# Reshaping a nanobody against a DUF2288 protein

The surface covered by this nanobody, on a DUF2288 domain-containing protein from *Thiopseudomonas alkaliphila*, combined hydrophobic strands, a short serine-proline loop and helices bearing both nonpolar and charged side chains. All structures and changes in binding described here were computed, and none was measured.

Target sequence: MTQDVSTLYAQILGETAQISWQELEKFFAQGVLFSVDPALDLVAVAESIADDNKKQVSALMQQKKLYRLTDEEALNYQSNNQTLWAIVLSPWILVQNRSATPQ

Starting nanobody: DVQLVESGGGLVQAGGSLRLSCAASGFTVSASSMYWGRQAPGKGREWVSDIGNFLGPSYYASSVKGRFTISRDNAKNTLYLQMNNLKPEDTALYYCVKLRILRGKLEYVWGQGTQVTVSS

Structure prediction before any mutation:
């Protein structure tokens, strides 16, 4: 299969951005921050959500590759004012710490 | 290049219905955080409804819950607000709103709005 970047993927990629924990902290309190495993393509995960791919998203959650950001992660990011990659996608903000998996 | 164009407003009698549309360009509605808001004459902006997906429900302000329904059509890249049982207090300029990250900050992008006027 040719991996042409879809229009949806390209638009999500263009809206993917770095943001500091300081900007995200209030959303953690609201329970809307979700972590994406650093080995995964953040944009592809967001695309699966945007396409209503329930089977794929559910599988990622069962494998703990997509999960609500934990208290432990929040404390760590607060301590370092961690910069995270993020996509804003209602009702969630997806975040990924790429510092642990250099690319 | 991000544009939000609202339509479907107008004059309607109390008890009537309207369906507002927000045509989006420069981004994909299903891959975005989007909302309807309104501003009544002489008042501040009020959040009306947030669009959900299969992972979480849509949210509604208590003043409109049970009367308004937010939805989207991904093929048309359009967000909708179905407004039923309209009341004079629903009179307002209605906008669709998009949340994005720009230069490390969360930013709201607002459309021009569409006027809804509900006569008694």
């Amino acid at each position: 299969m040719t991996q042409d970047v879809s229009t949806l993927y390209a638009q999500i990629l263009g809206e993917t951005a770095q943001i500091s924990w300081q900007e995200l902290e209030k959303f953690f309190a609201q329970g809307v921050l979700f972590s994406v495993d650093p080995a995964l393509d953040l944009v592809a995960v967001a695309e699966s959500i945007a396409d209503d791919n329930k089977k794929q998203v559910s599988a990622l959650m069962q494998q703990k590759k997509l999960y609500r950001l934990t208290d432990e992660e929040a404390l760590n990011y607060q301590s370092n004012n961690q910069t995270l990659w993020a996509i804003v996608l209602s009702p969630w903000i997806l975040v990924q710490n790429r510092s642990a998996t250099p690319q | 290049d991000v544009q939000l164009v609202e339509s479907g407003g107008g004059l309607v009698q109390a008890g009537g219905s309207l369906r507002l549309s927000c045509a989006a360009s420069g981004f994909t509605v299903s891959a975005s955080s989007m909302y309807w808001g309104r501003q009544a004459p002489g008042k501040g902006r009020e959040w009306v409804s947030d669009i959900g997906n299969f992972l979480g429900p849509s949210y509604y302000a208590s003043s409109v819950k049970g009367r308004f329904t937010i939805s989207r059509d991904n093929a048309k890249n359009t967000l909708y607000l179905q407004m039923n049982n309209l009341k004079p207090e629903d009179t307002a300029l209605y906008y669709c709103v998009k949340l994005r990250i720009l230069r490390g900050k969360l930013e709201y992008v607002w459309g021009q709005g569409t006027q809804v006027t509900v006569s008694s």

Numbering runs sequentially along each chain, without an antibody scheme. In the starting model, the binder's first recognition loop, CDR1, reached from target L8 and Q11 to A50 and S90. CDR2 lay against target I49, V57 and W92, while CDR3 covered target I19, F27 and V88 and formed a salt bridge with E15. Each mutant was built on and compared with the parent, the best design up to that point.

## I51V + F54N

Computed binding went down with I51V + F54N in CDR2. Binder F54 had rested against target I49, D52, K54 and V57. Asparagine hydrogen-bonded to D52 but let go of I49 and K54, probably a poor exchange of nonpolar contact for a polar bond. Binder residue 51 only grazed the target in either form, though its effect was not isolated.

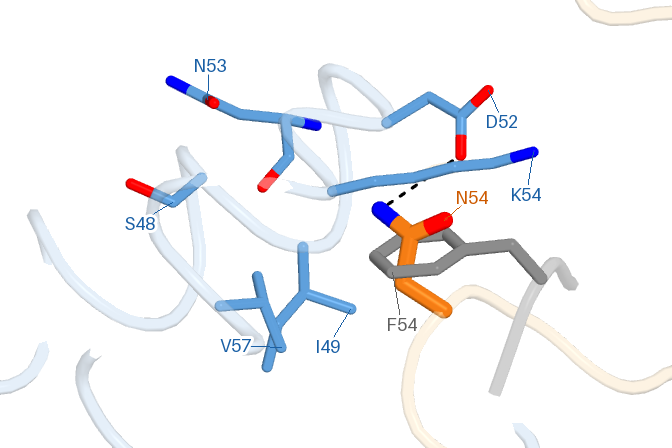
F54N near target I49, D52, K54 and V57, with the old side chain gray, the new one orange and target residues blue. These views use one predicted model apiece and draw its polar contacts as dashes; a bond that most other predictions lack is treated as absent in the text.

## N53P + L106V

Combining N53P in CDR2 with L106V in CDR3 left the modelled interaction far weaker. Binder N53 had hydrogen-bonded to the backbone of target S90, and binder L106 had covered target I19 and F27. The mutant could not be placed reliably, so there were no new contacts to interpret. Proline's rigidity and valine's shorter reach were both possible causes.

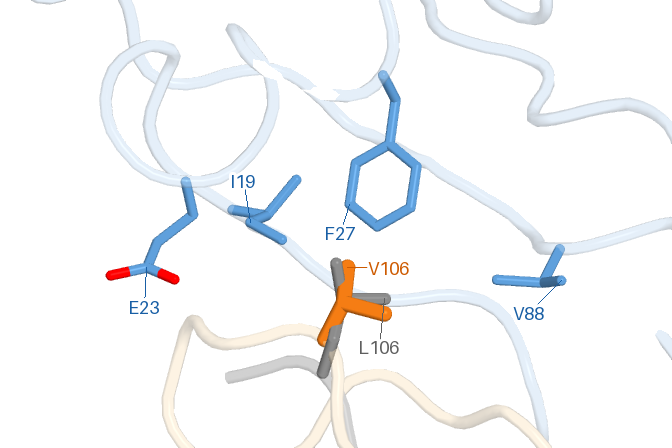
L106V beside target I19, E23, F27 and V88.

## S32V

S32V in CDR1 lowered computed binding. Serine and valine both skimmed target V88, L89 and S90, so the contacts did not explain the loss. A branched side chain may have suited the loop's shape less well.

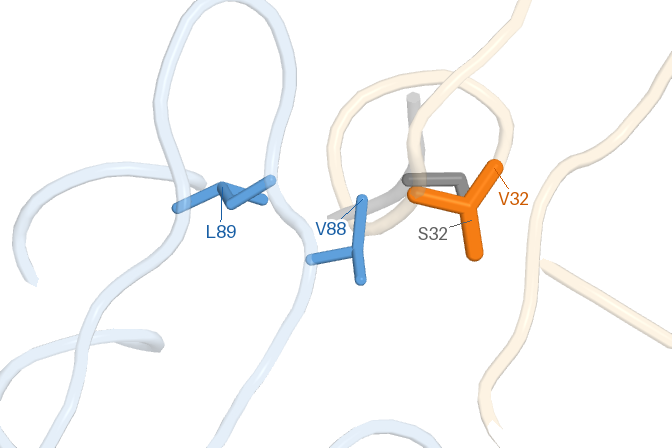
S32V next to target V88 and L89.

## A31F

With A31F in CDR1, the modelled interaction got weaker. Alanine had sat against target I12, and phenylalanine additionally reached L8, Q11, E15, A50 and L89. Touching more of a target need not mean fitting it better: the ring may have crowded a small space or shielded charged target E15 from water.

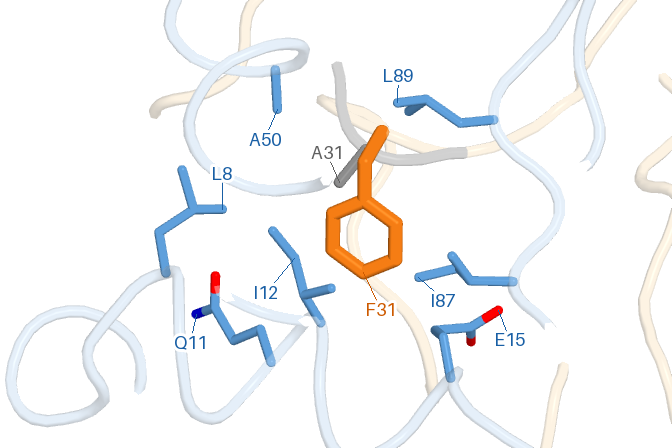
A31F among target L8, Q11, I12, E15, A50 and L89.

## S30W

Computed binding fell with S30W in CDR1. Tryptophan reached target L8 but gave up serine's hydrogen bond to the target A50 backbone. Its bulk apparently disturbed other residues too, since binder T28 lost its hold on target L8 and Q11, and binder F54 came off target I49.

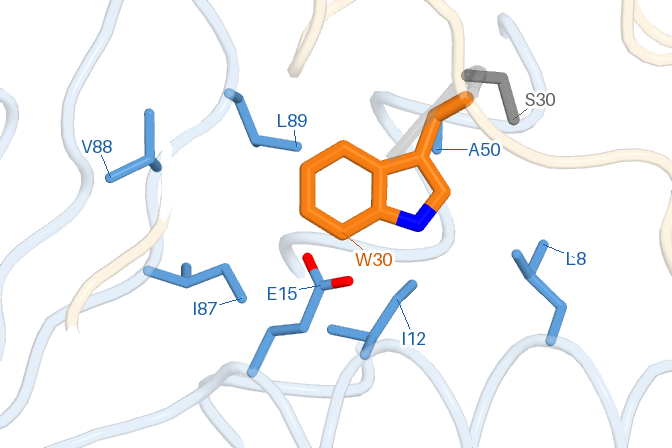
S30W with target L8, I12, A50 and L89.

## S30Q

S30Q made the modelled interaction far stronger, and this mutant became the parent. Glutamine kept the bond to the target A50 backbone, added one to D51 and leaned against L8. Its length and amide tip probably let it serve nonpolar and polar partners together. Elsewhere, binder L99 gained target F27, while binder T28 left target L8 and exchanged its hydrogen bond to Q11 for simple packing.

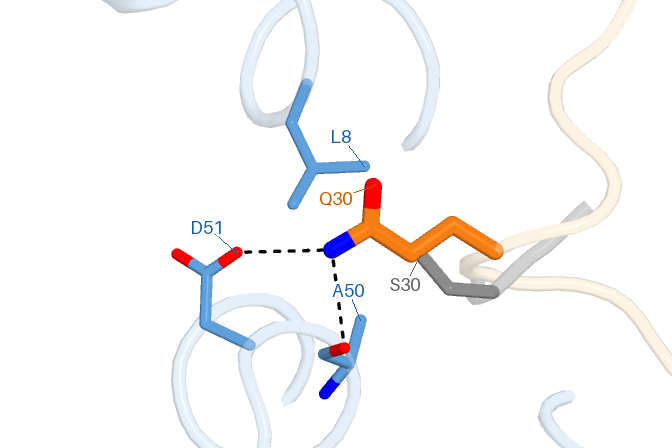
S30Q beside target L8, A50 and D51.

## F54S

On the Q30 parent, F54S sent computed binding down. This CDR2 serine made hydrogen bonds with target D52 and the I49 backbone, but lacked the ring's packing against I49 and V57. As with asparagine, new polar bonds seemed not to repay lost hydrophobic cover, even though binder N53 picked up contact with target I49.

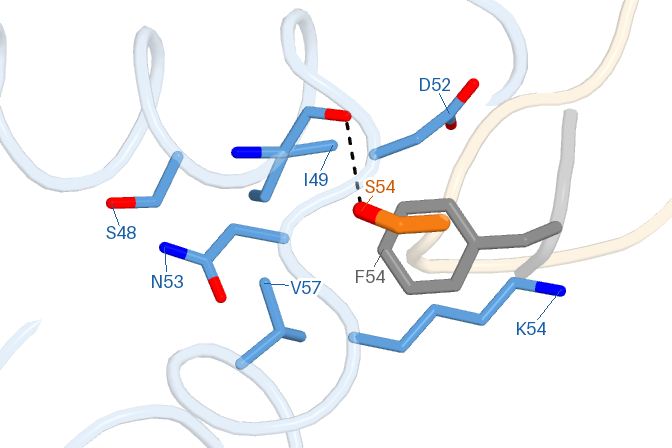
F54S near target I49, D52, K54 and V57.

## F54Y

The modelled interaction became far weaker with F54Y. Tyrosine still met target D52, K54 and V57 but lost I49, a modest change for so large a drop. Its hydroxyl may have been costly to bury without a partner, or may have displaced the ring.

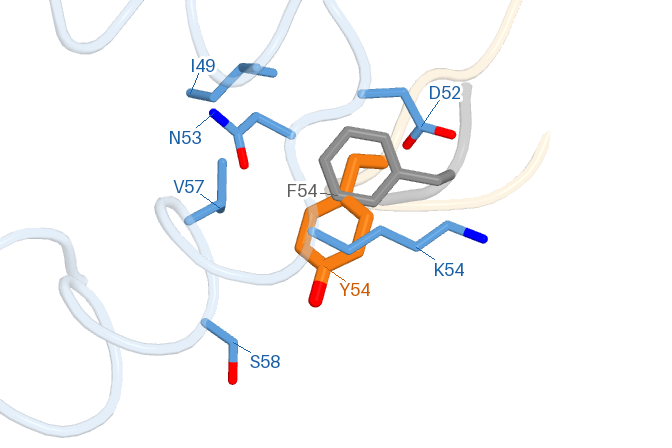
F54Y alongside target I49, D52, K54, V57 and S58.

## Q30D

Q30D cut computed binding sharply. No dependable arrangement of the complex emerged, leaving the cause uncertain. Aspartate is shorter than glutamine and cannot donate the hydrogen bonds that CDR1 had made to target A50 and D51. Its negative charge might also have repelled the latter.

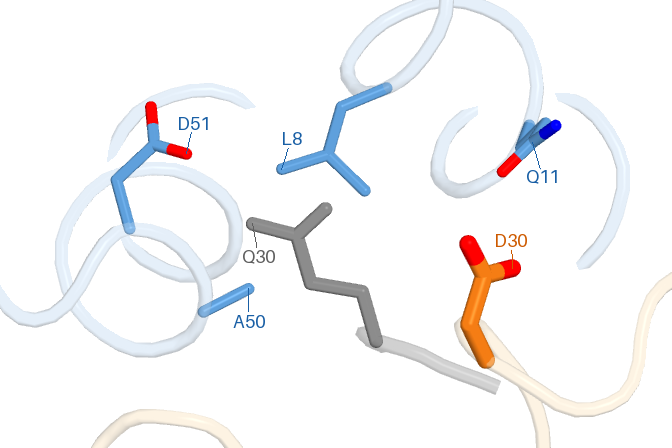
Q30D with target L8, Q11, A50 and D51.

## S33N

Computed binding was essentially unchanged by S33N in CDR1, and the parent was kept. Asparagine lost serine's hydrogen bond to the target S90 backbone but lay against both V88 and S90. Either the new contact compensated, or that bond had contributed little.

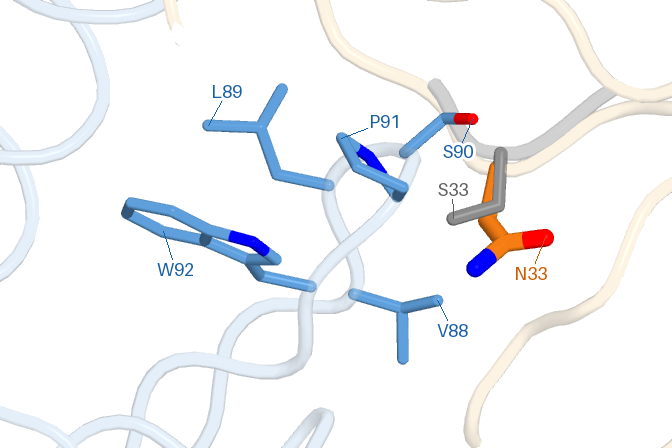
S33N beside the target stretch from V88 to W92.

## A31D + L55M + K98H

A31D + L55M + K98H, one substitution in each CDR, greatly weakened the modelled interaction. Binder D31 traded packing against target I12 for a hydrogen bond to Q11. Binder M55 lost leucine's contacts with target I49, P91 and W92, and binder H98 did not maintain the salt bridge to target E15. The whole nanobody shifted, loosening its Q30 contacts, and no single substitution could be blamed.

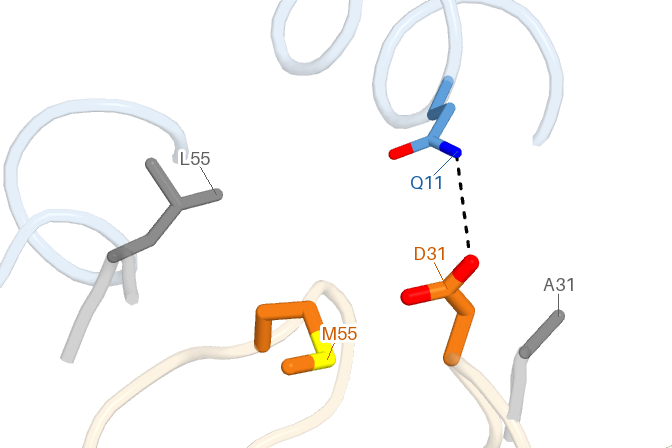
A31D and L55M with target Q11, the old binder superimposed on the new pose.

## K98I + L99N

Computed binding dropped steeply with K98I + L99N in CDR3. Isoleucine removed the charge that had paired with target E15, while asparagine left target F27 and only brushed V88. Binder R100 took over the salt bridge, but binder Q30, I51 and F54 each lost a contact. Replacing the charge pair was apparently not enough to offset the wider disruption.

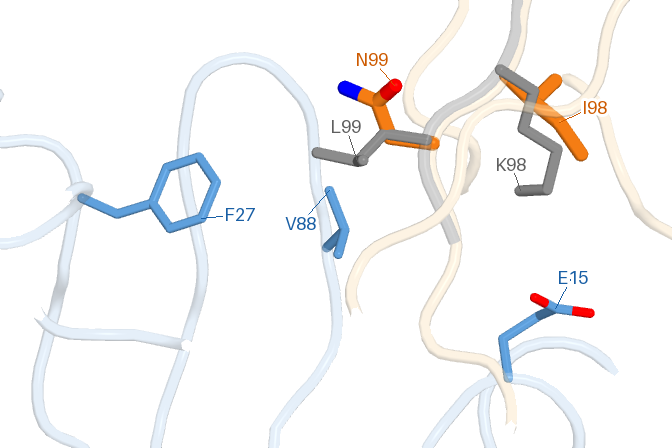
K98I and L99N near target E15, F27 and V88.

## S32E

S32E produced a far weaker modelled interaction. Like serine, glutamate made only glancing contact with target V88, L89 and S90, which explained little. Serine had also been close to target E15, so charge repulsion was possible. Taken with S32V, the result suggested little room at this CDR1 position.

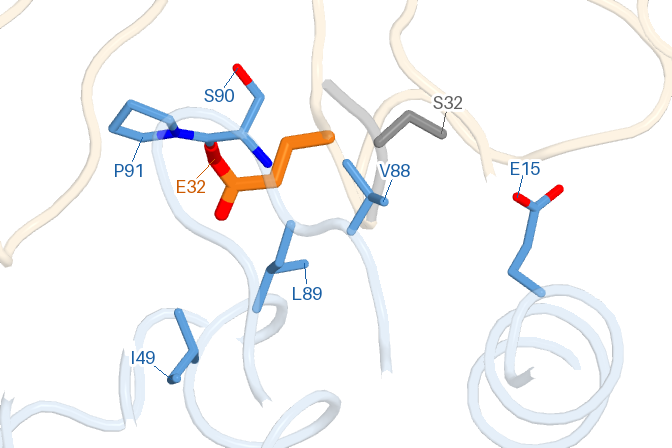
S32E amid target E15, I49, V88, L89 and S90.

## S33A + L55G + S58T

With S33A in CDR1 and L55G + S58T in CDR2, computed binding declined. Binder A33 lost the hydrogen bond to target S90 but rested on V88 and S90, and binder residue 58 had no lasting contact before or after. Glycine gave up leucine's packing against target I49, P91 and W92, which looked the likeliest cost.

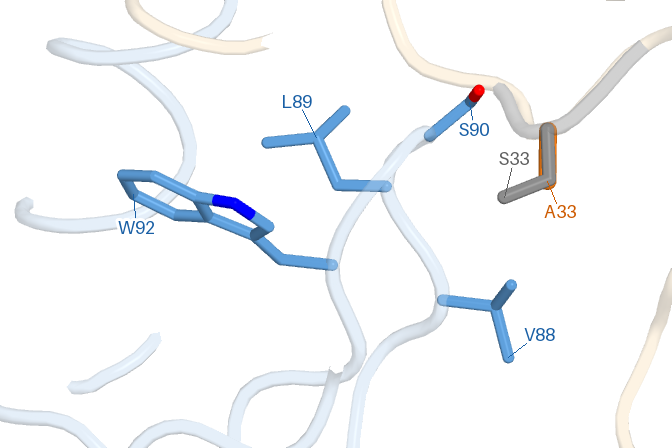
S33A next to target V88, L89, S90 and W92.

## S33A + L55I

Computed binding went up with S33A + L55I, and both substitutions joined Q30 in the parent. Alanine stayed against target S90 without the hydrogen bond. Isoleucine kept target I49 and W92 and reached V57 in place of P91. The contrast with the previous mutant suggested that binder position 55 needed a substantial hydrophobic side chain, although neither substitution was tested alone.

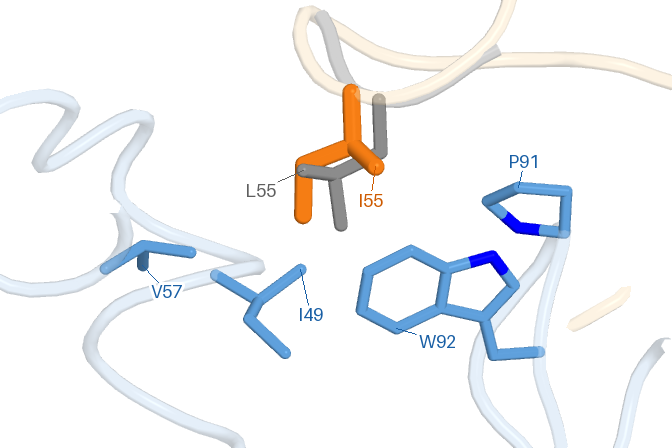
L55I among target I49, V57, P91 and W92.

## T28L + F54I + G56A

T28L in CDR1 with F54I + G56A in CDR2 strengthened the modelled interaction, and all three were carried forward. Binder L28 added target L8 to its contact with Q11. Binder A56 settled against target P91 and W92, where glycine had hardly reached P91, and the backbone of binder S32 bonded to that of target S90.

There were losses too: binder I54 held target D52 and K54 but not I49 or V57, and binder I55 also left target I49. The gains presumably outweighed these, but whether F54I helped or was merely tolerated remained open.

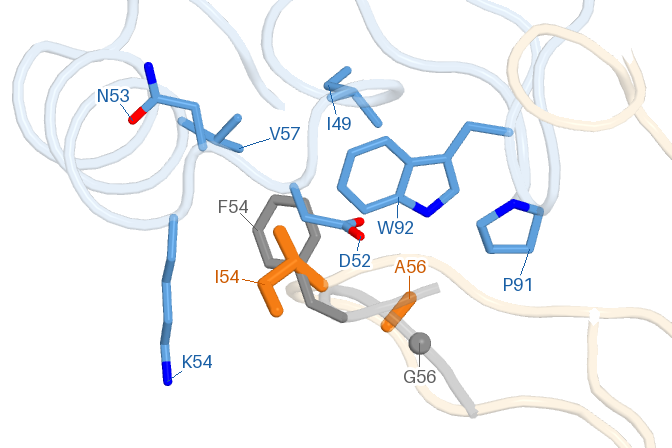
F54I and G56A with target I49, D52, K54, V57, P91 and W92.

## A33D + D50L + N53Q

The modelled interaction was much weaker after A33D in CDR1 and D50L + N53Q in CDR2. Binder L50 drew closer to target P91, and binder Q53 left target I49 while bonding to the S90 backbone. Binder D33 lost target L89, and the backbone bonds from binder S32 and M34 to target S90 disappeared. A charge beside nonpolar target V88 may have upset that pairing, though the other substitutions could have contributed.

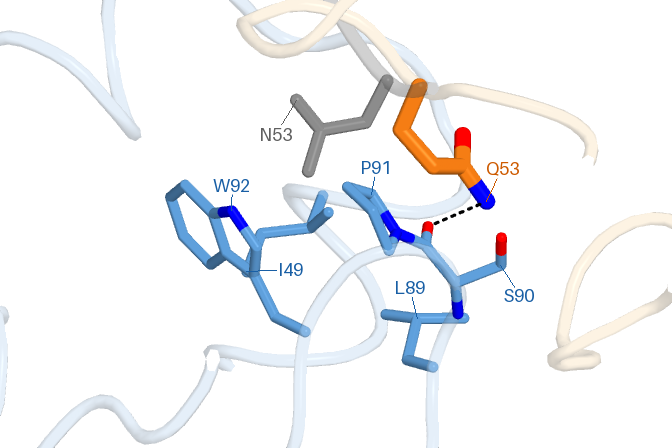
N53Q near target I49, L89, S90, P91 and W92.

## Q30I + I54F + I55L

Q30I in CDR1, together with the CDR2 reversions I54F + I55L, reduced computed binding. Binder F54 regained target I49 and V57, but binder L55 kept only target W92. Binder I30 still touched target A50, yet lost L8 and glutamine's hydrogen bonds. That loss fitted the earlier results at position 30, although the reversions may have shared responsibility.

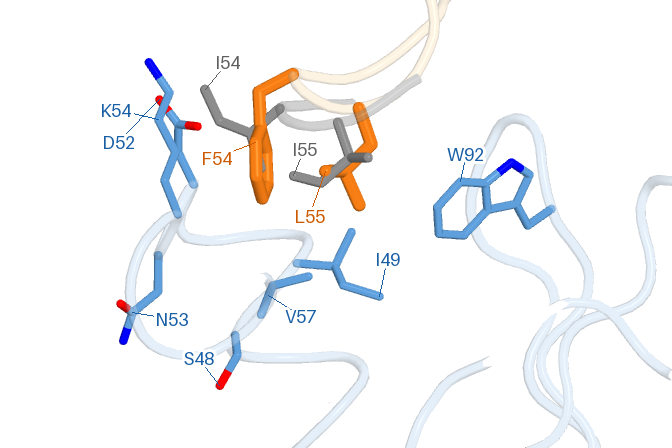
I54F and I55L beside target I49, D52, K54, V57 and W92.

## The resulting design

The best design overall carried T28L + S30Q + S33A + F54I + L55I + G56A. Its predicted binding was far stronger than that of the starting nanobody, and its interface was modelled with confidence.

Final sequence: DVQLVESGGGLVQAGGSLRLSCAASGFLVQASAMYWGRQAPGKGREWVSDIGNIIAPSYYASSVKGRFTISRDNAKNTLYLQMNNLKPEDTALYYCVKLRILRGKLEYVWGQGTQVTVSS

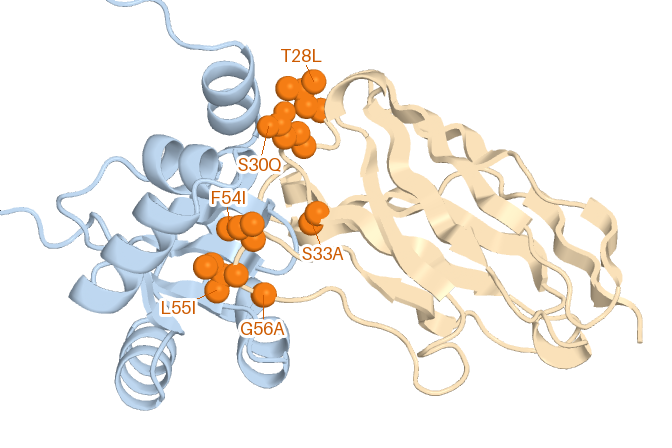
The final complex, with the target pale blue, the binder pale orange and side chains that differ from the start as orange spheres.

## What this target wants from a binder

In CDR1, the predictions most clearly favored glutamine at binder position 30, long enough to touch target L8 while hydrogen-bonding to A50 and D51. Small residues suited binder positions 31 and 32, and position 33 accepted serine, asparagine or alanine. In the final model, the backbone of this loop bonded to target S90.

In CDR2, they favored nonpolar side chains: phenylalanine or isoleucine at 54, and a branched hydrophobic residue at 55 against target W92. Alanine at 56, like leucine at CDR1 position 28, added packing, though both were supported only as part of a combination.

In CDR3, the favored designs retained binder K98 opposite target E15, and hydrophobic L99, I101 and L106 over the target's I19, F27 and V88 patch. Binder K105 also paired with target E23 in the final model. No CDR3 substitution was tested alone, so individual contributions remained uncertain.

The predictions argued against large aromatic rings at binder positions 30 and 31, acidic residues across 30 to 33 (most clearly 30 and 32), and polar groups at 54. Extra contacts or hydrogen bonds did not by themselves raise computed binding.